Engineer: How does a nanobody grip a surface where exposed backbone and charged side chains lie among small hydrophobic patches? That is the problem posed by this PAS domain S-box protein from Enterobacterales.

The target is: MEITLQHFLMTLGDAVVISDVSGNITLWNAAAERLFGFTQAQALGASLDIIIPEKYRQRHWTGYGNTMHNRMTKYHASLLRVPAVKQDGSLISIAFTVALLPGIKKEDSLIVAIIRDDTANFNEHKKG

The starting nanobody is: QVQLQESGGGLVQPGGSLRLSCAASGFPVRFFIMNWVRQAPGEGREWVSSIEPRDGRTYYADSVKGRFTIARDNVKNTLYLLMDSLKSDDTAVYYCARRIGLSNNLDEATYSWGQGTQVTVSS

Backbone model:
């Protein structure tokens, strides 16, 4: 049996977000819709700014630019944790890993994020 | 619902100027790659210009560099194309387009399109 990429992405429980060299969203699966509240139609072509709280955007873009410039991520298998903002403006905590998909040219490279909601875990640690 | 409405086209003499506008609704233009694309009679669509969401970097087709300027007003949620030194070759329907896909195809799978505005440069 053959599994199409579309079928695979539609069935995943974790959000998959892919973005290009400039940080513009090129892939947004069904779980990303559930997690962030933006439909695929609302997210495709948008800047990652739509899910980044304003006060963290400069830090994010510095790291993003370094990753794309160096064509490698320092964070390959590491689980990252940051705040994110949903379509309705509410804040959540996300846990995610990133991978670089290098292109033939540097400007064709993509970053893939695999993301899950970490709000419950974040709230437990905030108490303690 | 995403909607793009172009305006500002018209008849102009060679060497003249026009400003096209694209009023956008259903999404904030500041977060998207926004584009102008044109289609001359009997021709395919030709990409004209783009503006990036984050840093506002602009790109132009070689045929329009130095003559056309893309801009946006994030408060009015409106995209503009300022056209100077117009030539008869610039005659086309001009479309405002929001990029949504990766391909180089100027189609509905890759872009959300407005209905277009006619620019006619008559000599």
């Amino acid at each position: 049996m053959e599994i199409t990429l579309q079928h695979f992405l539609m069935t995943l429980g974790d959000a998959v977000v892919i973005s290009d060299v400039s940080g513009n969203i090129t892939l947004w699966n069904a779980a990303a819709e559930r997690l962030f509240g933006f439909t695929q139609a609302q997210a495709l072509g948008a800047s990652l700014d739509i899910i980044i709280p304003e006060k963290y955007r400069q830090r994010h873009w510095t790291g993003y630019g370094n990753t794309m410039h160096n064509r490698m991520t320092k964070y390959h298998a590491s689980l990252l944790r940051v705040p994110a903002v949903k379509q309705d403006g509410s804040l959540i905590s996300i846990a995610f890993t990133v991978a670089l998909l290098p292109g033939i040219k540097k400007e064709d490279s993509l970053i893939v994020a695999i993301i899950r909601d970490d709000t419950a875990n974040f709230n437990e640690h905030k108490k303690g | 619902q995403v909607q793009l409405q172009e305006s500002g086209g018209g008849l102009v003499q060679p060497g003249g100027s026009l400003r096209l506008s694209c009023a956008a609704s259903g999404f904030p233009v500041r977060f998207f790659i926004m584009n102008w694309v044109r289609q001359a009679p009997g021709e395919g669509r030709e990409w004209v210009s783009s503006i990036e969401p984050r840093d506002g970097r602009t790109y132009y087709a070689d045929s329009v560099k130095g003559r056309f300027t893309i801009a946006r007003d994030n408060v009015k949620n409106t995209l503009y194309l300022l056209m100077d030194s117009l030539k008869s070759d610039d005659t086309a329907v001009y479309y405002c387009a929001r990029r949504i896909g990766l391909s180089n195809n100027l189609d509905e799978a890759t872009y959300s399109w407005g209905q277009g505005t006619q620019v006619t440069v008559s000599s």

Analyst: All structures and binding effects here are computed predictions, with no experimental measurement behind them. Numbering runs sequentially along each chain, without an antibody scheme.

Engineer: Do the binder edits T58I and L102T together improve or worsen binding?

Analyst: They improve predicted binding, and this variant becomes the current lead. In CDR3, the smaller, more polar T102 rests against target T26 as leucine did, while CDR2 position 58 has no stable contact either way. Binder R54 gains packing on target D49, and binder I33 loosens from target N24. Neither edit can be credited alone.

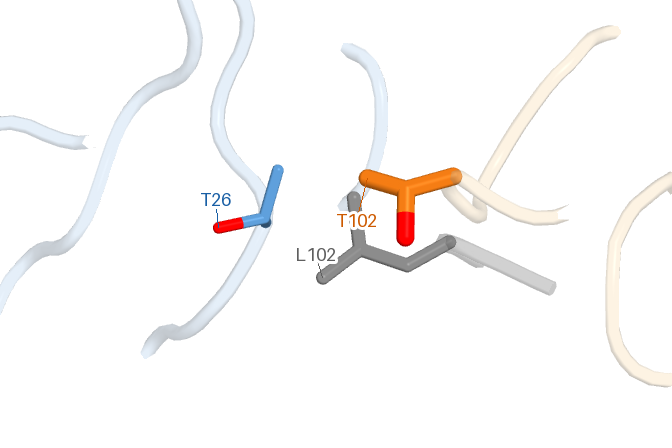
L102T beside target T26, with the old side chain gray, the new one orange and the target blue. Here and below, any dashes link polar atoms that lie close in one sampled model; the description keeps to bonds found in a majority of the models.

Engineer: How does I100P rank against the current lead?

Analyst: Far below it in predicted binding. I100 in CDR3 lies against target L44, a hydrophobic pairing, and the proline variant has no reliable pose. Proline's shorter reach or constrained backbone may be responsible.

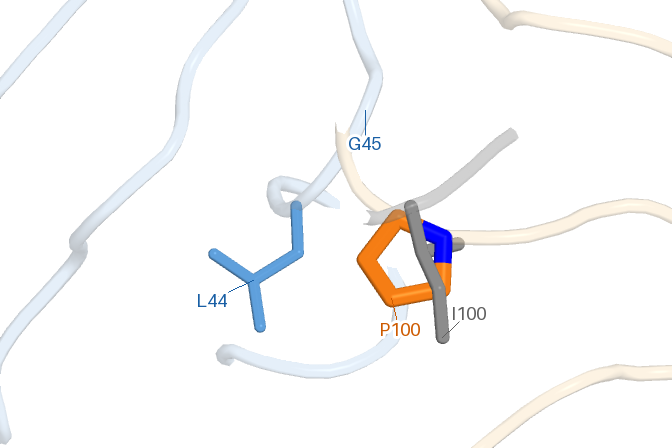
I100P with target L44 and G45.

Engineer: Is R54I with R99Q an improvement?

Analyst: No, a large predicted step backward. R54 in CDR2 lies against target D49 and W61, while R99 in CDR3 only grazes target L44 and G45. With both charges removed, no dependable complex emerges, and the two effects cannot be separated.

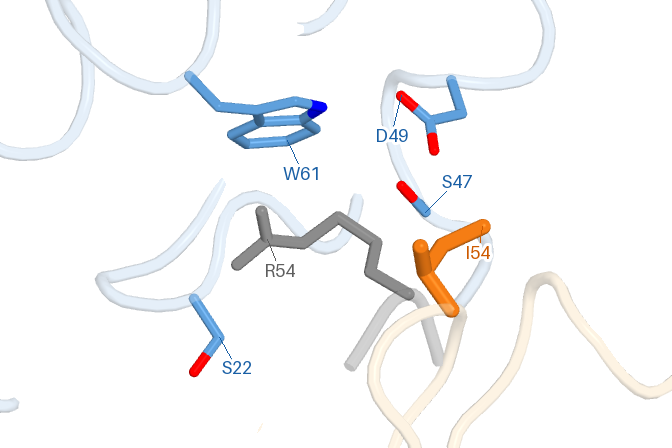
R54I overlaid on the earlier design's pose, with target S22, S47, D49 and W61.

Engineer: Consider I100W. Does it raise, lower or preserve binding?

Analyst: It lowers predicted binding sharply, leaving the pose uncertain. Tryptophan is hydrophobic too, but its broad ring may not fit where isoleucine meets target L44.

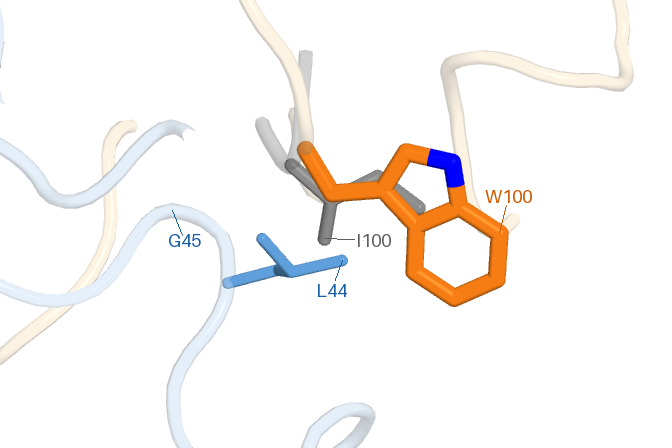
I100W with target L44 and G45.

Engineer: Does R54D compromise binding?

Analyst: Yes, severely in the prediction, with no convincing pose. Aspartate would put a negative charge near target D49, and probably lacks the reach to cover target W61.

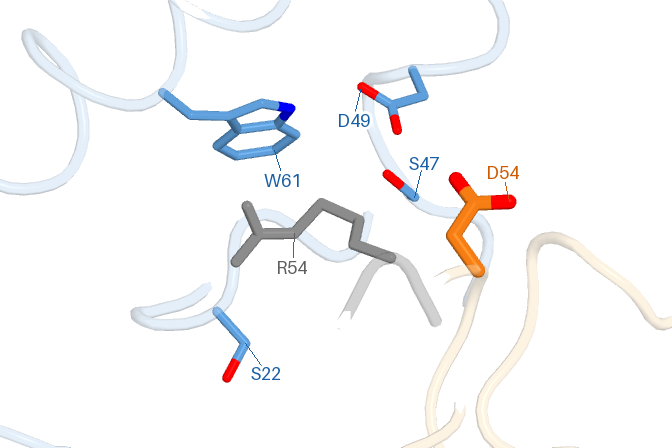
R54D with target S22, S47, D49 and W61.

Engineer: Does R54P improve or worsen binding?

Analyst: It worsens modelled binding by a wide margin. The binder has no settled placement, plausibly because proline cannot replace the long cationic side chain lying along target D49 and W61.

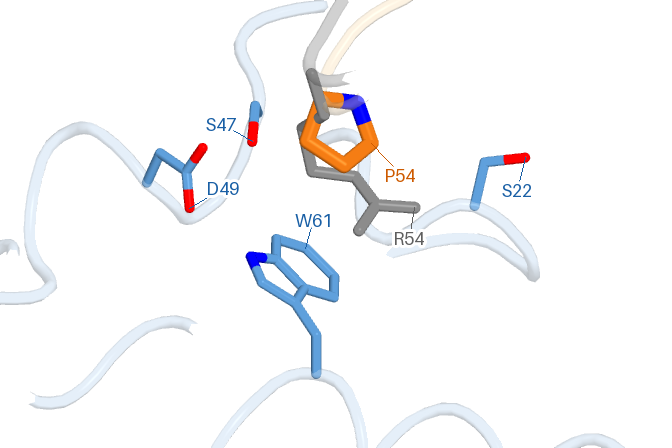
R54P with target S22, S47, D49 and W61.

Engineer: Where does P28T rank?

Analyst: Above the current lead in predicted binding, so it is carried forward. Neither residue at this CDR1 position steadily touches the target, but binder framework residue V2 now meets target A41. Removing proline may let the neighbouring backbone settle differently, though the contacts do not establish that.

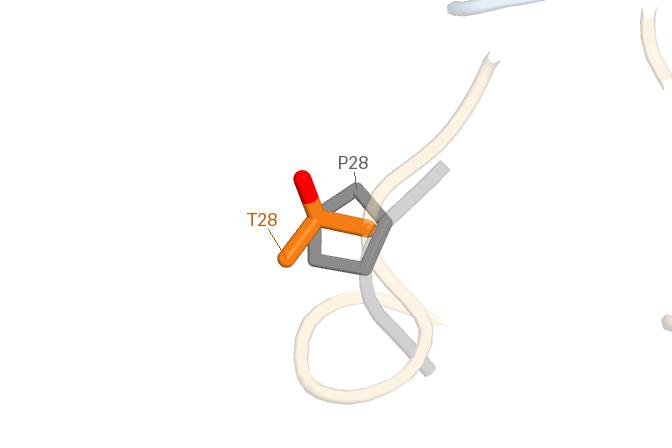
P28T, with no target residue near enough to draw.

Engineer: Is F32Y with I33Y an improvement?

Analyst: No, a major predicted setback. In CDR1, F32 covers target G45 and A46, whereas Y32 keeps only A46. Position 33 trades a faint touch on target N24 for one on G45. Binder R30 gains a salt bridge to target D49 and binder P53 meets target N24, but binder V2 leaves target A41. Either tyrosine could be responsible.

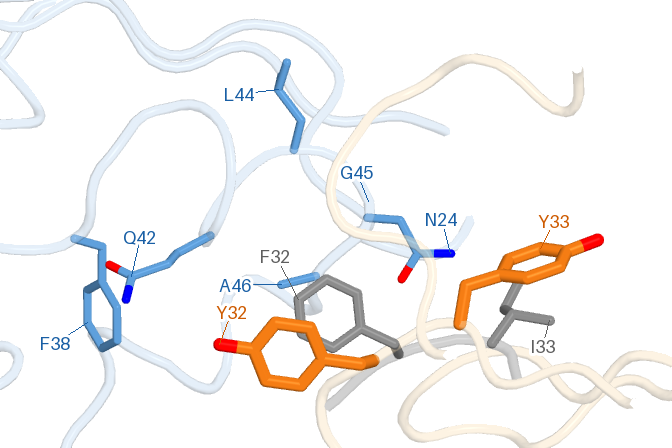
F32Y and I33Y with target residues including N24, G45 and A46.

Engineer: Take F31R. Does binding rise, fall or hold?

Analyst: It is predicted to fall steeply. F31 in CDR1 packs against target D49 and I50, and its backbone hydrogen-bonds to that of target S47. Arginine gives no trustworthy pose, perhaps because it replaces a nonpolar ring with a positive charge near target R57.

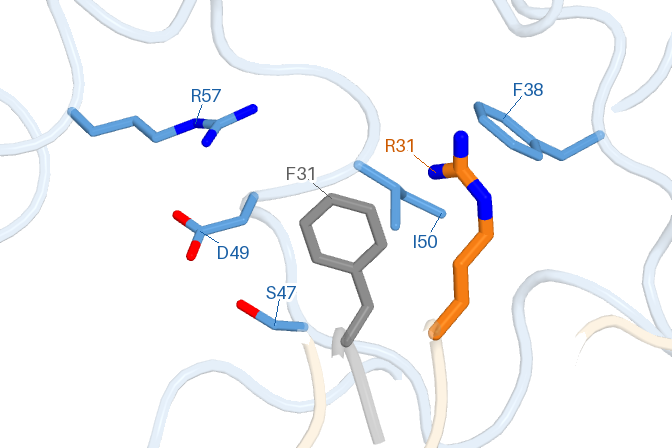
F31R with target F38, S47, D49, I50 and R57.

Engineer: Does R54Y compromise binding?

Analyst: Yes, the computed loss is large. In the current lead, R54 hydrogen-bonds to the backbone of target S22 besides touching D49 and W61. Tyrosine yields no reliable pose, suggesting that an aromatic ring cannot supply this combination.

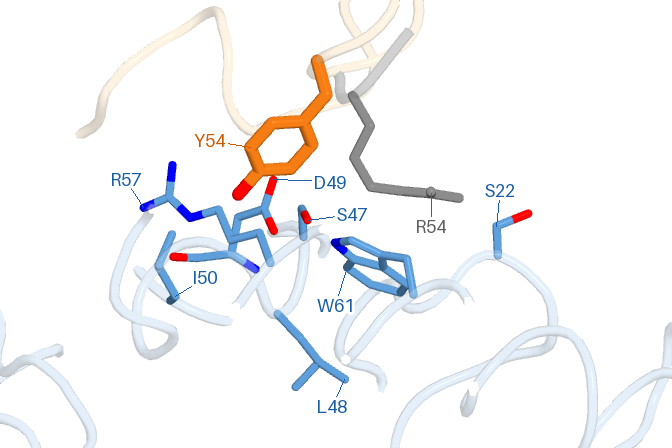
R54Y overlaid on the earlier design's pose, with target residues including S22, D49 and W61.

Engineer: Does R99T improve or worsen binding?

Analyst: It greatly worsens predicted binding, and the pose becomes uncertain. R99 only brushes target L44 and G45, so its contacts do not explain this. It may help shape CDR3.

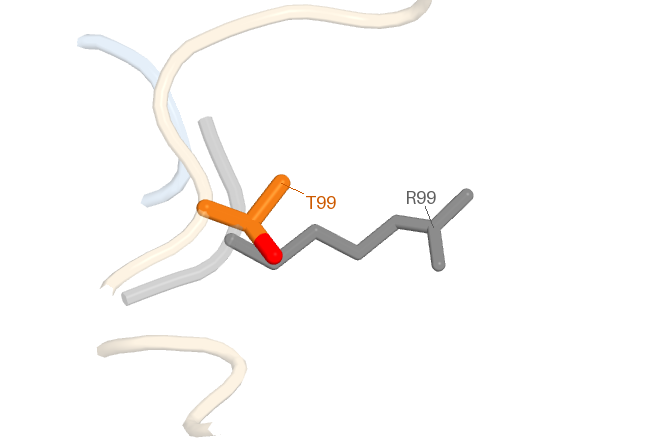
R99T, with no target residue near enough to draw.

Engineer: How should F31L be ranked?

Analyst: Far below the current lead, by prediction. Leucine keeps the hydrophobic character yet gives no dependable pose, so the surface at target D49 and I50 seems to need phenylalanine's larger, flat face.

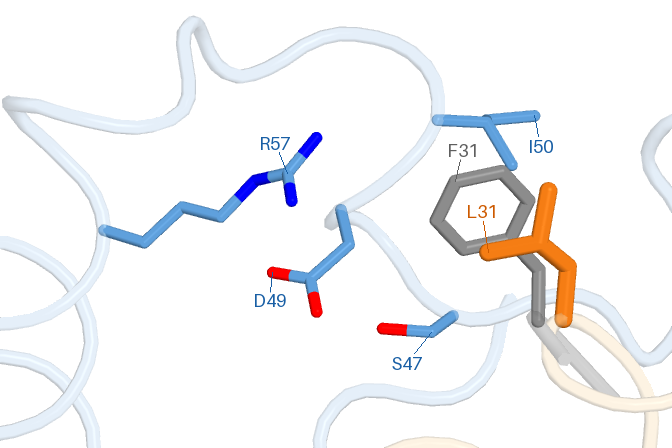
F31L with target S47, D49, I50 and R57.

Engineer: Is R54G with R98S a step forward?

Analyst: No, a long step backward in expected binding, with no credible pose. The edits remove one side chain that reaches target S22, D49 and W61, and another, in CDR3, that hydrogen-bonds to the backbone of target A41. Their separate costs are unknown.

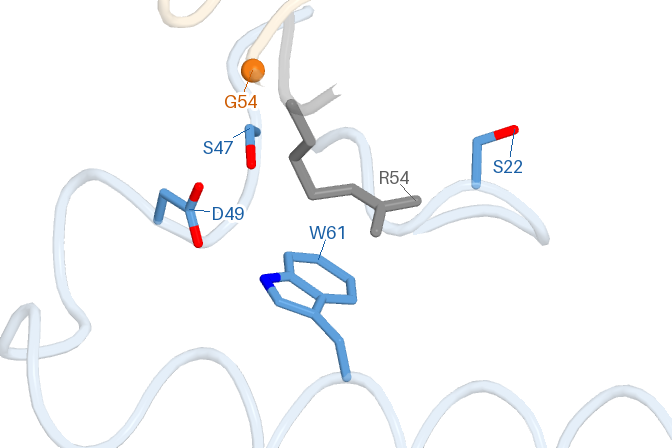
R54G overlaid on the earlier design's pose, with target S22, S47, D49 and W61.

Engineer: Consider F31H. What happens to binding?

Analyst: It drops heavily in the prediction. Histidine retains the backbone bond to target S47 and contact with I50, but loses D49, and binder R54 loses its bond to target S22. A smaller, more polar ring apparently replaces phenylalanine only in part.

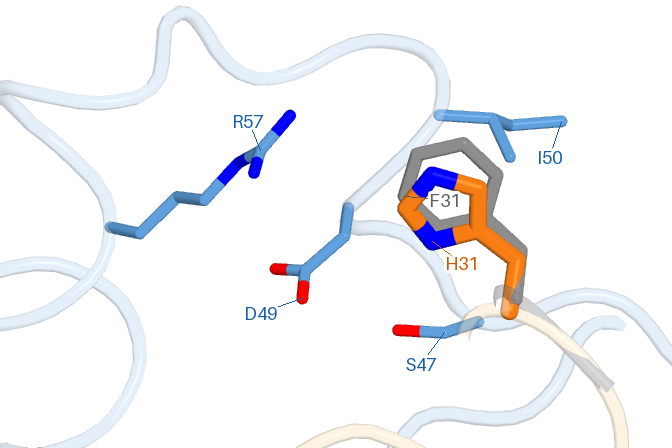
F31H with target S47, D49, I50 and R57.

Engineer: Does P53N compromise binding?

Analyst: No, it is a large predicted improvement and becomes the current lead. In CDR2, proline's packing against target S47 gives way to a hydrogen bond from asparagine to target N24. Binder V2 also gains contact with target Q42. An amide can both donate and accept hydrogen bonds, which probably suits this polar spot.

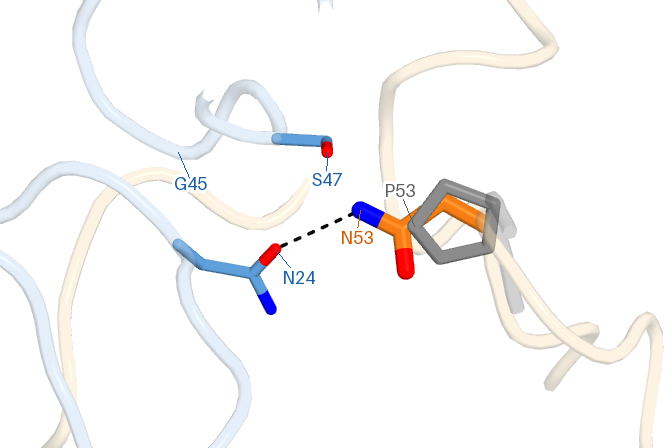
P53N with target N24, G45 and S47.

Engineer: Do R98T and I100M together improve or worsen binding?

Analyst: They worsen modelled binding greatly. T98 loses arginine's bond to the backbone of target A41, and M100 only skims target A41 and L44, where isoleucine packed against L44. The pose shifts, separating binder V2 and G26 from the target helix at A41 and Q42. New contacts from binder R30, N105 and L106 to target D49, Q40 and L9, respectively, apparently do not compensate. Neither edit is isolated here.

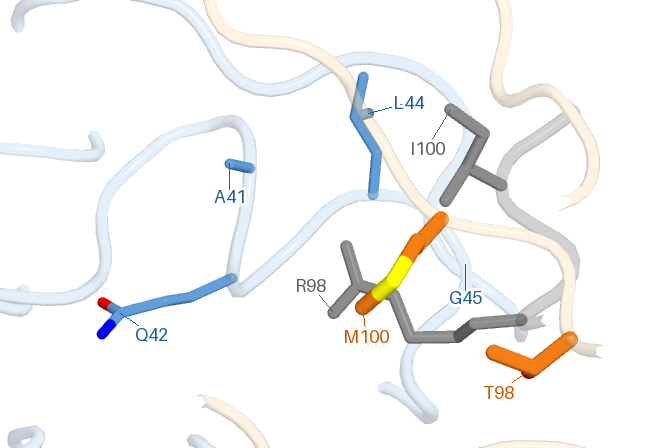
R98T and I100M with target A41, Q42, L44 and G45.

Engineer: Where does F32W stand against the current lead?

Analyst: Far below it in predicted binding. Tryptophan keeps target G45 and A46, adds Q42 and A43, and hydrogen-bonds to the backbone of L44, while binder T102 regains target T26. However, binder V2 loses target A41 and Q42, and binder G26 loses its backbone bond to Q42. The bulkier ring may displace contacts worth more than those it adds.

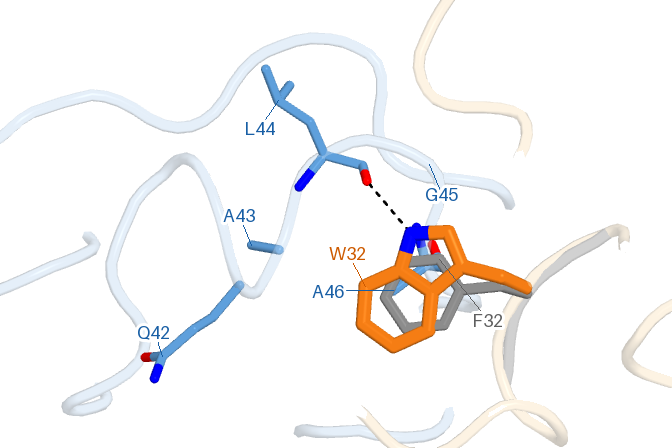
F32W with target Q42, A43, L44, G45 and A46.

Engineer: Which design is best overall?

Analyst: The variant carrying P28T, P53N, T58I and L102T. It is predicted to bind far better than the start, with a confidently modelled interface.

Its sequence is: QVQLQESGGGLVQPGGSLRLSCAASGFTVRFFIMNWVRQAPGEGREWVSSIENRDGRIYYADSVKGRFTIARDNVKNTLYLLMDSLKSDDTAVYYCARRIGTSNNLDEATYSWGQGTQVTVSS

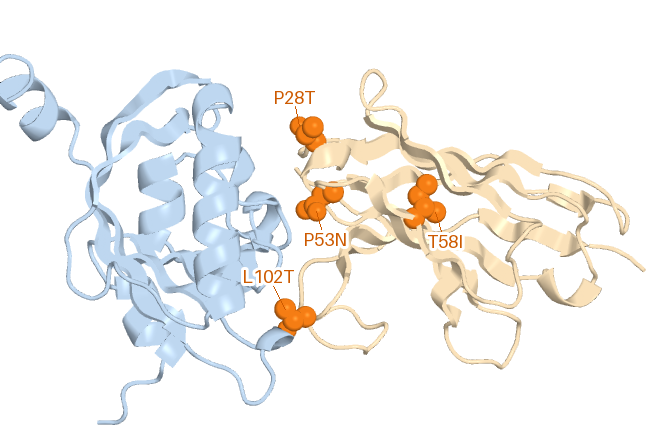
The whole final complex, with the target pale blue, the binder pale orange and side chains differing from the start as orange spheres.

Engineer: What does this target want from a binder?

Analyst: The predictions favor phenylalanine at binder position 31, against target D49 and I50 with a backbone bond to S47, and at 32, over target G45 and A46. In CDR2 they favor an amide at 53 for target N24, and arginine at 54 for target S22 and W61. In CDR3 they favor isoleucine at 100 against target L44, and keeping R99 despite its scant contact. Binder R98 bonds to the backbone of target A41, though its value is inferred only from paired edits.

They also favor threonine over proline at binder position 28, and keeping binder V2 and G26 against the target helix. They disfavor replacing F31 or R54, enlarging F32, and putting proline or tryptophan at 100. On this surface, extra contacts alone do not ensure better predicted binding.